# Designing a minibinder for bacterial ribosomal protein L14

The target is bacterial ribosomal protein L14: MKIEHMAINVADPMAMADWYEKNLGLVVVKKMEEPPHMIFLADDSGKVMIEIYRNTKASNLDFPSLDPLQLHLAFVSADPAADADRLRAAGASAVSDDTLPDGSRLIMLRDPWGLALQLVKRAKHLLPNP

The starting minibinder is: GKSRAELEKEERILVATRRALEEQLRNARKMYAEQKDNPEFQKPLARRMERIKADLVEVEAAIAEVRRQL

Modelled complex:
Amino acid sequence: MKIEHMAINVADPMAMADWYEKNLGLVVVKKMEEPPHMIFLADDSGKVMIEIYRNTKASNLDFPSLDPLQLHLAFVSADPAADADRLRAAGASAVSDDTLPDGSRLIMLRDPWGLALQLVKRAKHLLPNP
Amino acid sequence: GKSRAELEKEERILVATRRALEEQLRNARKMYAEQKDNPEFQKPLARRMERIKADLVEVEAAIAEVRRQL
Repeated sequence: MKIEHMAINVADPMAMADWYEKNLGLVVVKKMEEPPHMIFLADDSGKVMIEIYRNTKASNLDFPSLDPLQLHLAFVSADPAADADRLRAAGASAVSDDTLPDGSRLIMLRDPWGLALQLVKRAKHLLPNP
Repeated sequence: GKSRAELEKEERILVATRRALEEQLRNARKMYAEQKDNPEFQKPLARRMERIKADLVEVEAAIAEVRRQL
């Protein structure tokens, strides 16, 4: 089995997709202009997507109230400090900045909608070819 | 007028943004080449590459302007 996508109900799929495309380099591969305004965003592997939509059949999570331990997205970063500065200038907010004993750097942010985003530089990769 | 410290911070953010865009462009080119048999995926990648190139022009201009003020 392979992860094809993770789906999230959000308040403004268009604005969120634009921010993720511009600032995180995700690629919009499909967009529905009609309700539920579904958008698929591919990552740099070209194999994993995030699906976002505004479906009125379900409530939205209150992202600012969620602890990052409950839910976050994690992205590979070659320089988490520089990426964090850039993303905060683009509307993200700071949550935490940790250096692990092995030298791995983990910076947690919130995107402009409060969804926790983690920037990860591992001292030793968990998967081959990340 | 902005202080020297504010201008130096702006320059660091712009340089980081340029590096991120350059990386995004490299990755988009790689994905485009890998998807030669999938024009439905190549089309949004081509649009993305053109947008990145335009953003790089704007970022380079902003870097030059900040450096002129320093």

Every structure and outcome below is a computed prediction, plausible but untested by experiment.

## 1. T17R and M31A

Are the binder mutations T17R and M31A likely to strengthen binding? No, they probably weaken it greatly. In the binder's first helix, T17 rests against target R86 and M31 against target D44. The variant has no reliable pose, so explanations are tentative: arginine may repel R86, and alanine may leave a gap. The starting design remains the template, the best design so far, on which each variant is built.

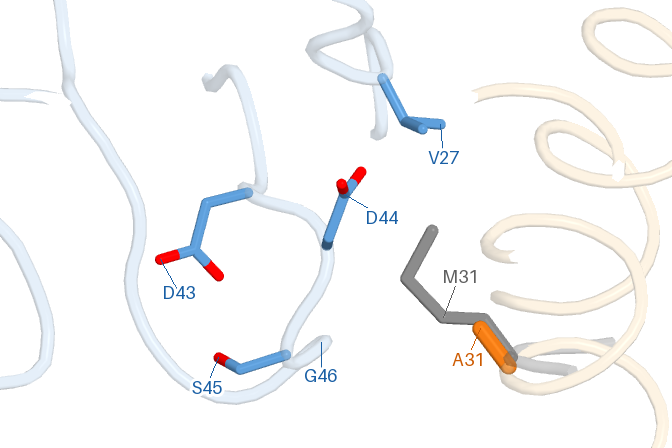
M31A near target D44 and G46, with the old side chain gray, the new one orange and target residues blue. Here and below, any dashes link polar atoms that lie close in one sampled model; the discussion ignores those that don't recur across predictions.

## 2. I13N and M31F

Do I13N and M31F compromise predicted binding relative to the template? Yes, they do, and the variant cannot be placed with confidence. Polar asparagine may be a poor substitute for I13 against target A89, or a rigid ring may fit badly beside target D44. Neither mutation is kept.

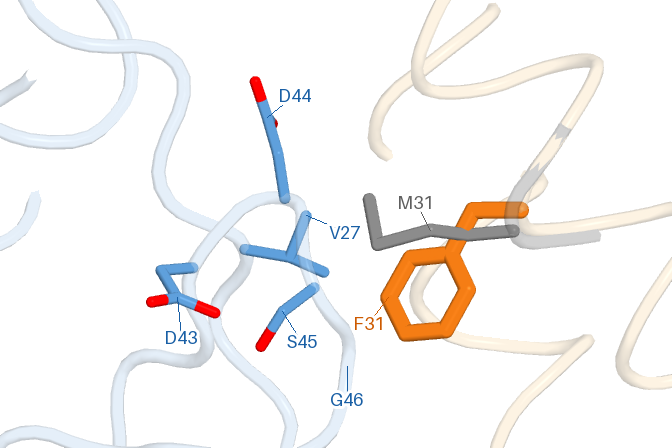
M31F beside target D43, D44, S45 and G46.

## 3. I13Y, A16W and N27Y

Is the I13Y, A16W and N27Y variant predicted to strengthen or weaken binding? It is predicted to weaken it severely. In the template, I13 meets target A89, A16 meets target A82, and N27 hydrogen-bonds to target D44. No trustworthy pose emerges, but the aromatic replacements plausibly crowd this face of the first helix. The template stands.

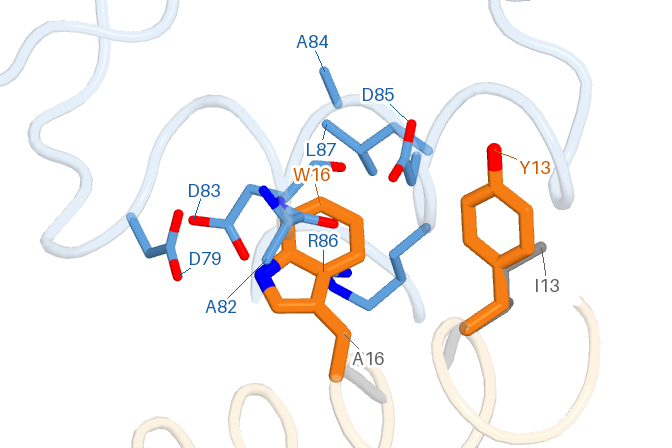
A16W and I13Y laid onto the template's pose, near target A82, D85 and R86.

## 4. P44A

Is P44A likely to strengthen binding? Yes, likely. Proline in the binder's second helix sits against target V29, whereas alanine only grazes target V27 and V28. Binder T17 also loses contact with target R86. These contacts don't explain the gain, though alanine may favor a more regular helix. P44A joins the template.

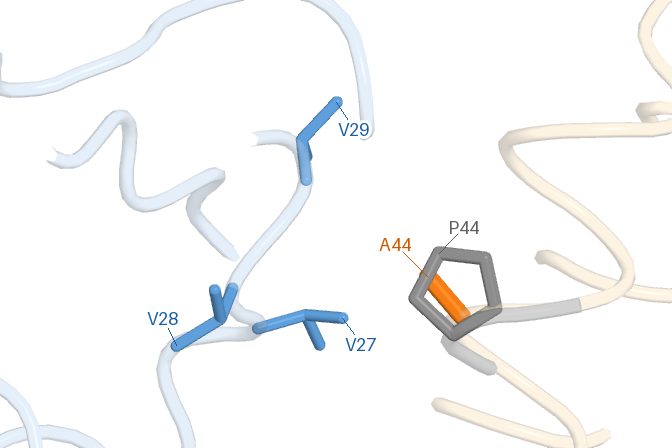
P44A next to target V27, V28 and V29.

## 5. M31L, Q35Y and R48K

Do M31L, Q35Y and R48K compromise modelled binding? No, they improve it. Binder L31 keeps the contact with target D44 and adds target G46, while Y35, in the binder's loop, brushes target S45, G46 and K47. In the second helix, K48 lies against target G25 and V27, giving up arginine's hydrogen bond to the target E21 backbone. No single mutation can take the credit, and all three carry forward.

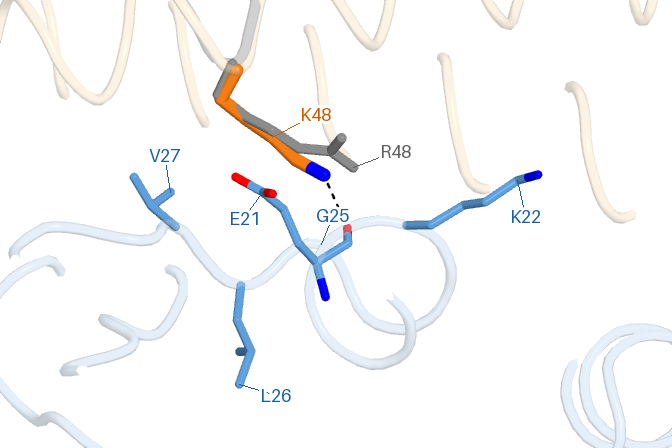
R48K among target E21, G25 and V27.

## 6. R51K and D55Y

Are R51K and D55Y, both in the second helix, predicted to strengthen or weaken binding? They are predicted to strengthen it. Binder K51 preserves the salt bridge to target E21. Where D55 hardly reaches target K22, Y55 settles against it, and a ring along lysine's hydrocarbon stem may contribute to the pair's gain. Both enter the template.

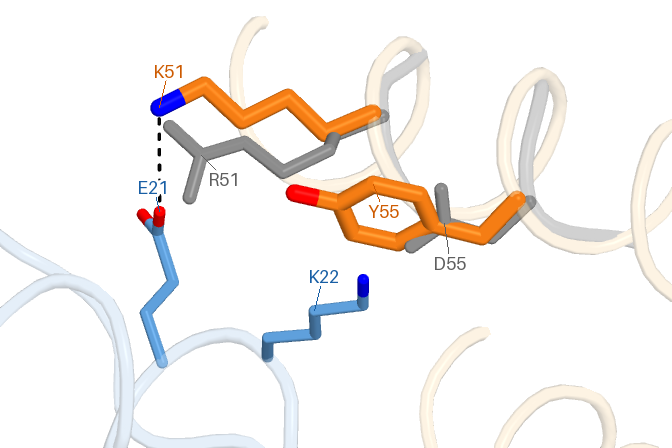
R51K and D55Y with target E21 and K22.

## 7. A54E

Is A54E likely to improve binding? No, it is probably neutral. Neither alanine nor glutamate makes lasting contact with the target from this spot in the second helix, which may be why the added charge matters little. The template keeps A54.

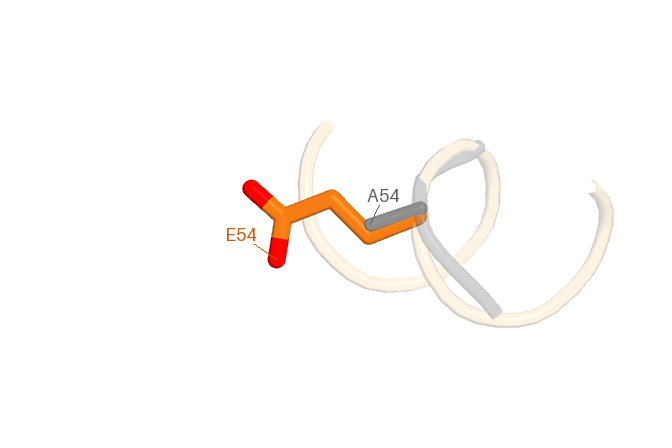
A54E, with no target residue close enough to draw.

## 8. K48R

Is K48R expected to compromise binding relative to the template? Yes, it is. In the current template, binder K48 hydrogen-bonds to the target E21 backbone and touches target G25 and V27. Arginine does all this and also leans on E21, so the contacts alone don't explain the loss. Perhaps lysine's slimmer tip fits the site more easily. K48 stays.

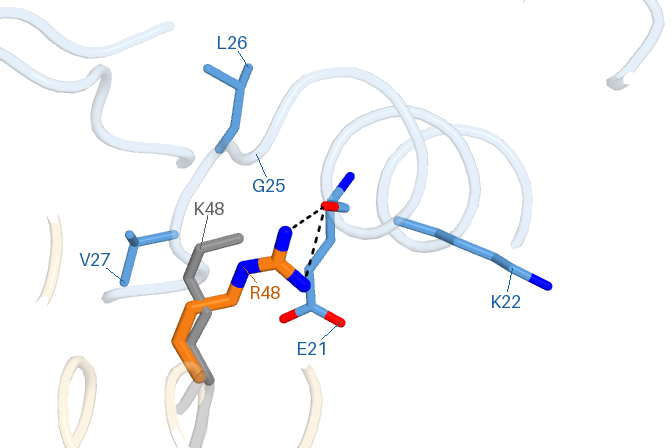
K48R beside target E21, G25 and V27.

## 9. V15L and L21Y

Should we expect V15L and L21Y to strengthen or weaken binding? The prediction is stronger binding. Both lie in the first helix, where position 15 has no stable target contact before or after. Binder L21 only skims target K22, but the longer Y21 rests against it. That makes tyrosine the more obvious contributor, although it is not tested alone. Both mutations are adopted.

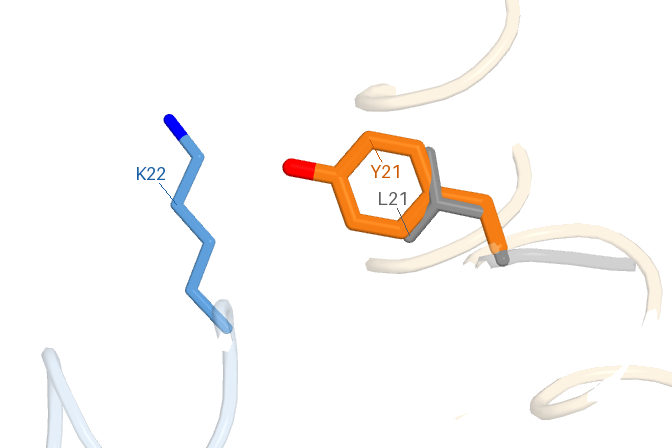
L21Y next to target K22.

## 10. F41Y

Is F41Y likely to tighten binding? No, it probably changes little. Either ring, projecting from the second helix, covers target V29 and G46. The added hydroxyl gains no hydrogen bond to the target, suggesting that the ring does the work. The template retains F41.

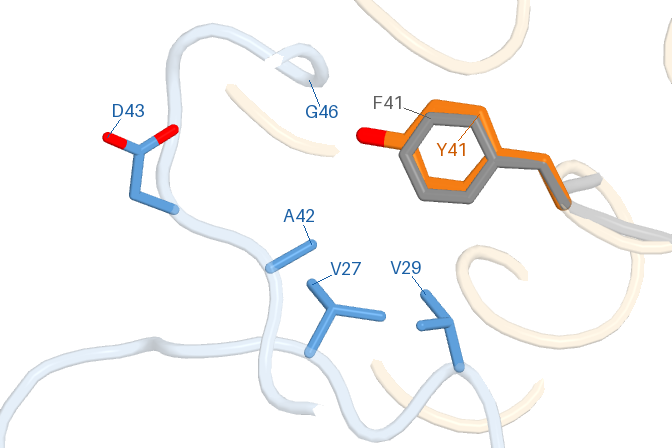
F41Y near target V29, A42 and G46.

## 11. I52V

Does I52V compromise predicted binding? No, it's an improvement. Neither side chain steadily touches the target, yet the interface rearranges. Binder Q24 gains a hydrogen bond to the target K22 backbone, while target E21 gains a salt bridge from binder K48 and a hydrogen bond from binder Y55. Meanwhile, binder I13, L31 and K51 ease away from target A89, D44 and E21, respectively.

A smaller side chain in the second helix may let the binder settle into better polar contacts. V52 becomes part of the template.

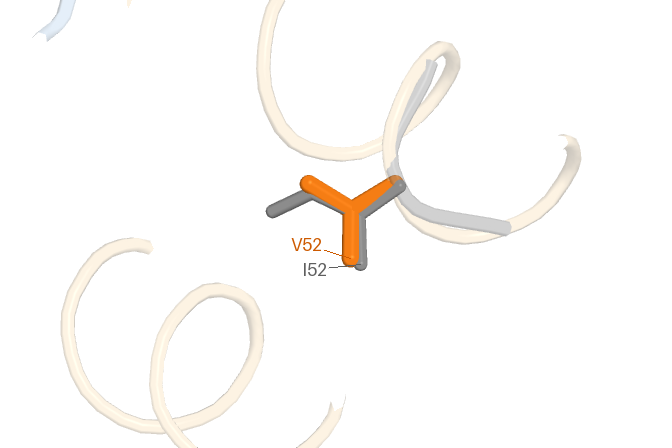
I52V, with no target residue near enough to appear.

## 12. Y35Q and K48R

Is the Y35Q and K48R variant predicted to bind more strongly or more weakly? More weakly. The binder's loop loses its light touch on target S45 through K47, and R48 lacks lysine's salt bridge to target E21. The hydrogen bonds from binder Q24 and Y55 vanish too, although some packing returns elsewhere. Since K48R is unfavorable alone, Y35Q need not be responsible. Neither is kept.

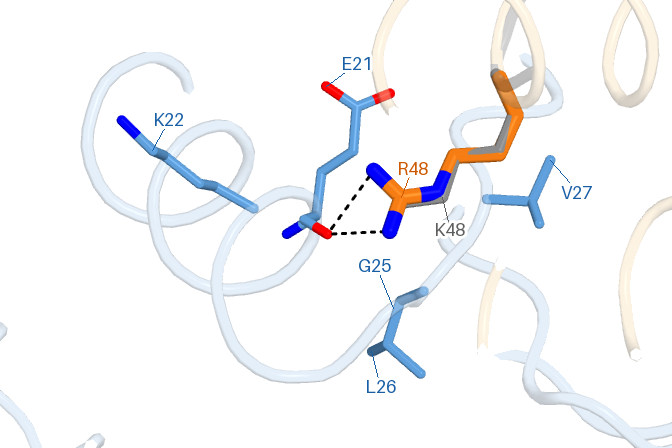
K48R with target E21, K22, G25 and V27.

## 13. R19K and Y55W

Are R19K and Y55W likely to strengthen binding? No, together they are probably neutral. In the first helix, K19 gives up only a faint contact with target A82. Binder W55 still covers target E21 and K22, but without tyrosine's hydrogen bond. Binder K48 trades its salt bridge for a hydrogen bond to the target L26 backbone, so gains and losses may cancel. The template is unchanged.

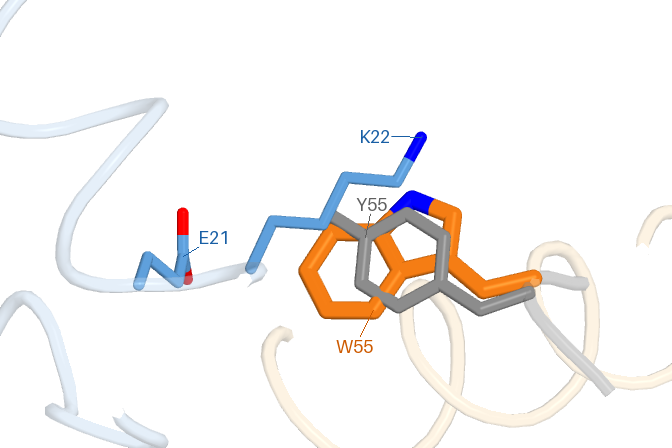
Y55W beside target E21 and K22.

## 14. K48R and Y55D

Do K48R and Y55D compromise computed binding? Yes, they do. Binder D55 forms a salt bridge with target K22, but tyrosine's packing and its hydrogen bond to target E21 are gone. The salt bridge to E21 passes from binder position 48 to K51, and binder Q24 loses its hydrogen bond. The new charge pairs apparently fail to compensate, though K48R could explain the drop by itself. Both are discarded.

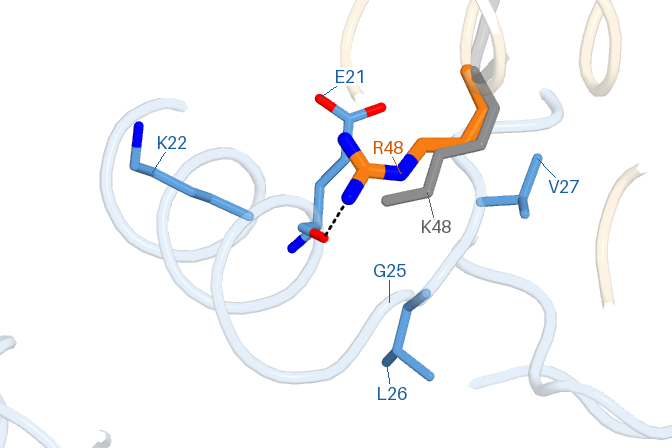
K48R near target E21, L26 and V27.

## 15. Y21L and K48R

Are Y21L and K48R predicted to strengthen or weaken binding? They are predicted to weaken it sharply. Binder L21 scarcely reaches target K22, R48 lacks the salt bridge to target E21, and binder Q24 and Y55 lose their hydrogen bonds. The drop exceeds that of K48R alone on an earlier template, which suggests that Y21 matters. The template keeps Y21 and K48.

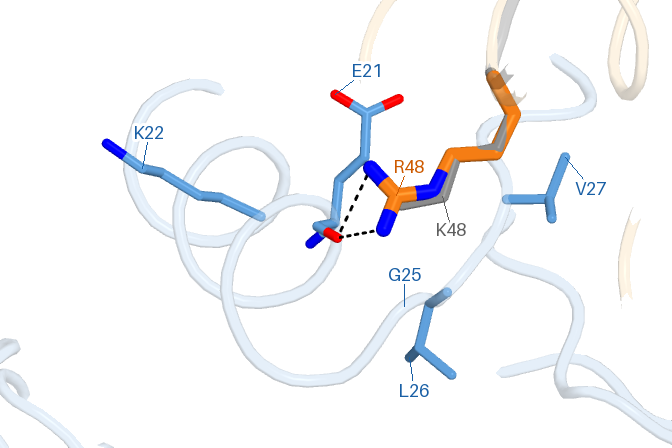
K48R alongside target E21, K22 and G25.

## 16. A20G, Q24R and Y55Q

Are A20G, Q24R and Y55Q likely to strengthen binding? No, they probably weaken it greatly. Glycine removes binder A20's contact with target R86 and may loosen the first helix. Binder R24 hydrogen-bonds to the backbone of target K22 and N23, but brings its positive charge close to R86. Binder Q55 makes only glancing contact with K22, and binder N27 loses its hydrogen bond to target D44. Any of the mutations could contribute, and none is kept.

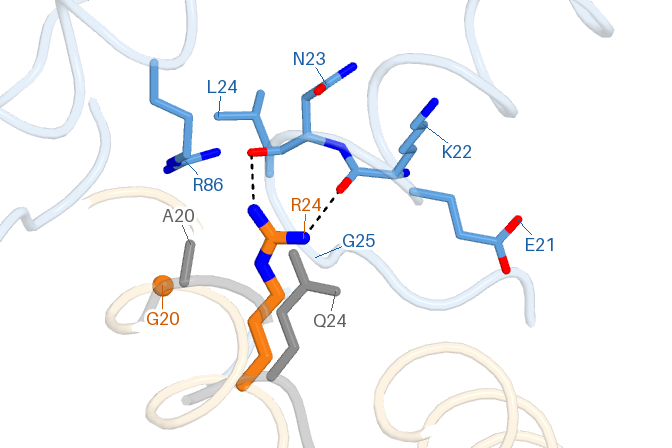
Q24R and A20G near target K22, N23, G25 and R86.

## 17. Q24E and K48W

Do Q24E and K48W compromise predicted binding? Yes, severely. The binder shifts on the target, and neither new side chain holds a steady contact. Binder I13 and Y21 lose their packing, and N27 its hydrogen bond to target D44. Glutamate cannot donate glutamine's hydrogen bond, and bulky tryptophan cannot form lysine's salt bridge, so either might unseat the binder. The template stands.

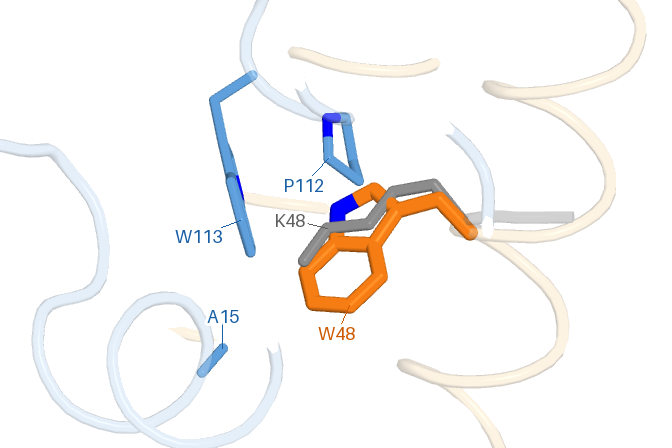
K48W with the template laid onto the variant's pose, showing target A15, P112 and W113.

## The final design

The best design is variant 11, which carries V15L, L21Y, M31L, Q35Y, P44A, R48K, R51K, I52V and D55Y. It is predicted to bind far better than the starting design, with a confidently modelled interface.

Its sequence is: GKSRAELEKEERILLATRRAYEEQLRNARKLYAEYKDNPEFQKALARKMEKVKAYLVEVEAAIAEVRRQL

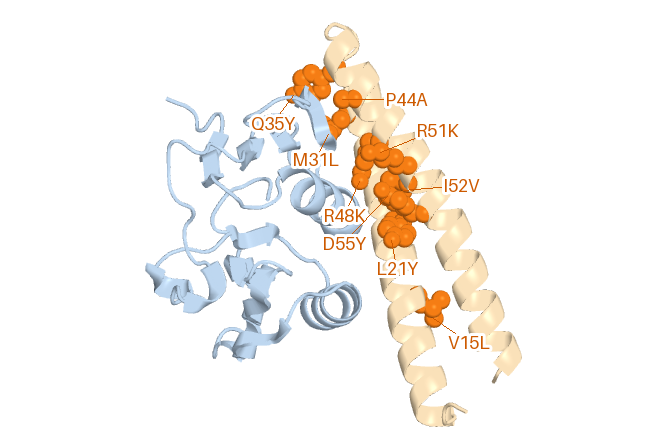
The final complex, with the target pale blue, the binder pale orange and side chains that differ from the start as orange spheres.

## What this target wants from a binder

The predictions favor a binder that surrounds target E21 and K22. At binder position 48 they prefer lysine to arginine, with lysine engaging both the charge and the backbone of E21. Aromatic rings appear to suit binder positions 21 and 55, where they lie against K22, and tryptophan seems tolerated at 55. Binder Q24 hydrogen-bonds to the K22 backbone, while binder E58 pairs with its charge.

Along the target's strand, hydrophobic binder residues F41, A44 and L45 cover V27 and V29. Tyrosine serves about as well at 41, and alanine is favored over proline at 44. Binder N27 and L31 hold the target loop at D44 and G46, while binder I13 and A20 offer nonpolar surface to target R86. Away from direct contact, valine is favored over isoleucine at binder position 52.

The other warnings come from combined mutations and are less certain. The predictions disfavor crowding binder positions 13, 16 and 27 with large rings, placing arginine near target R86, putting glycine at binder position 20, and replacing binder Q24 with a charged residue or K48 with tryptophan.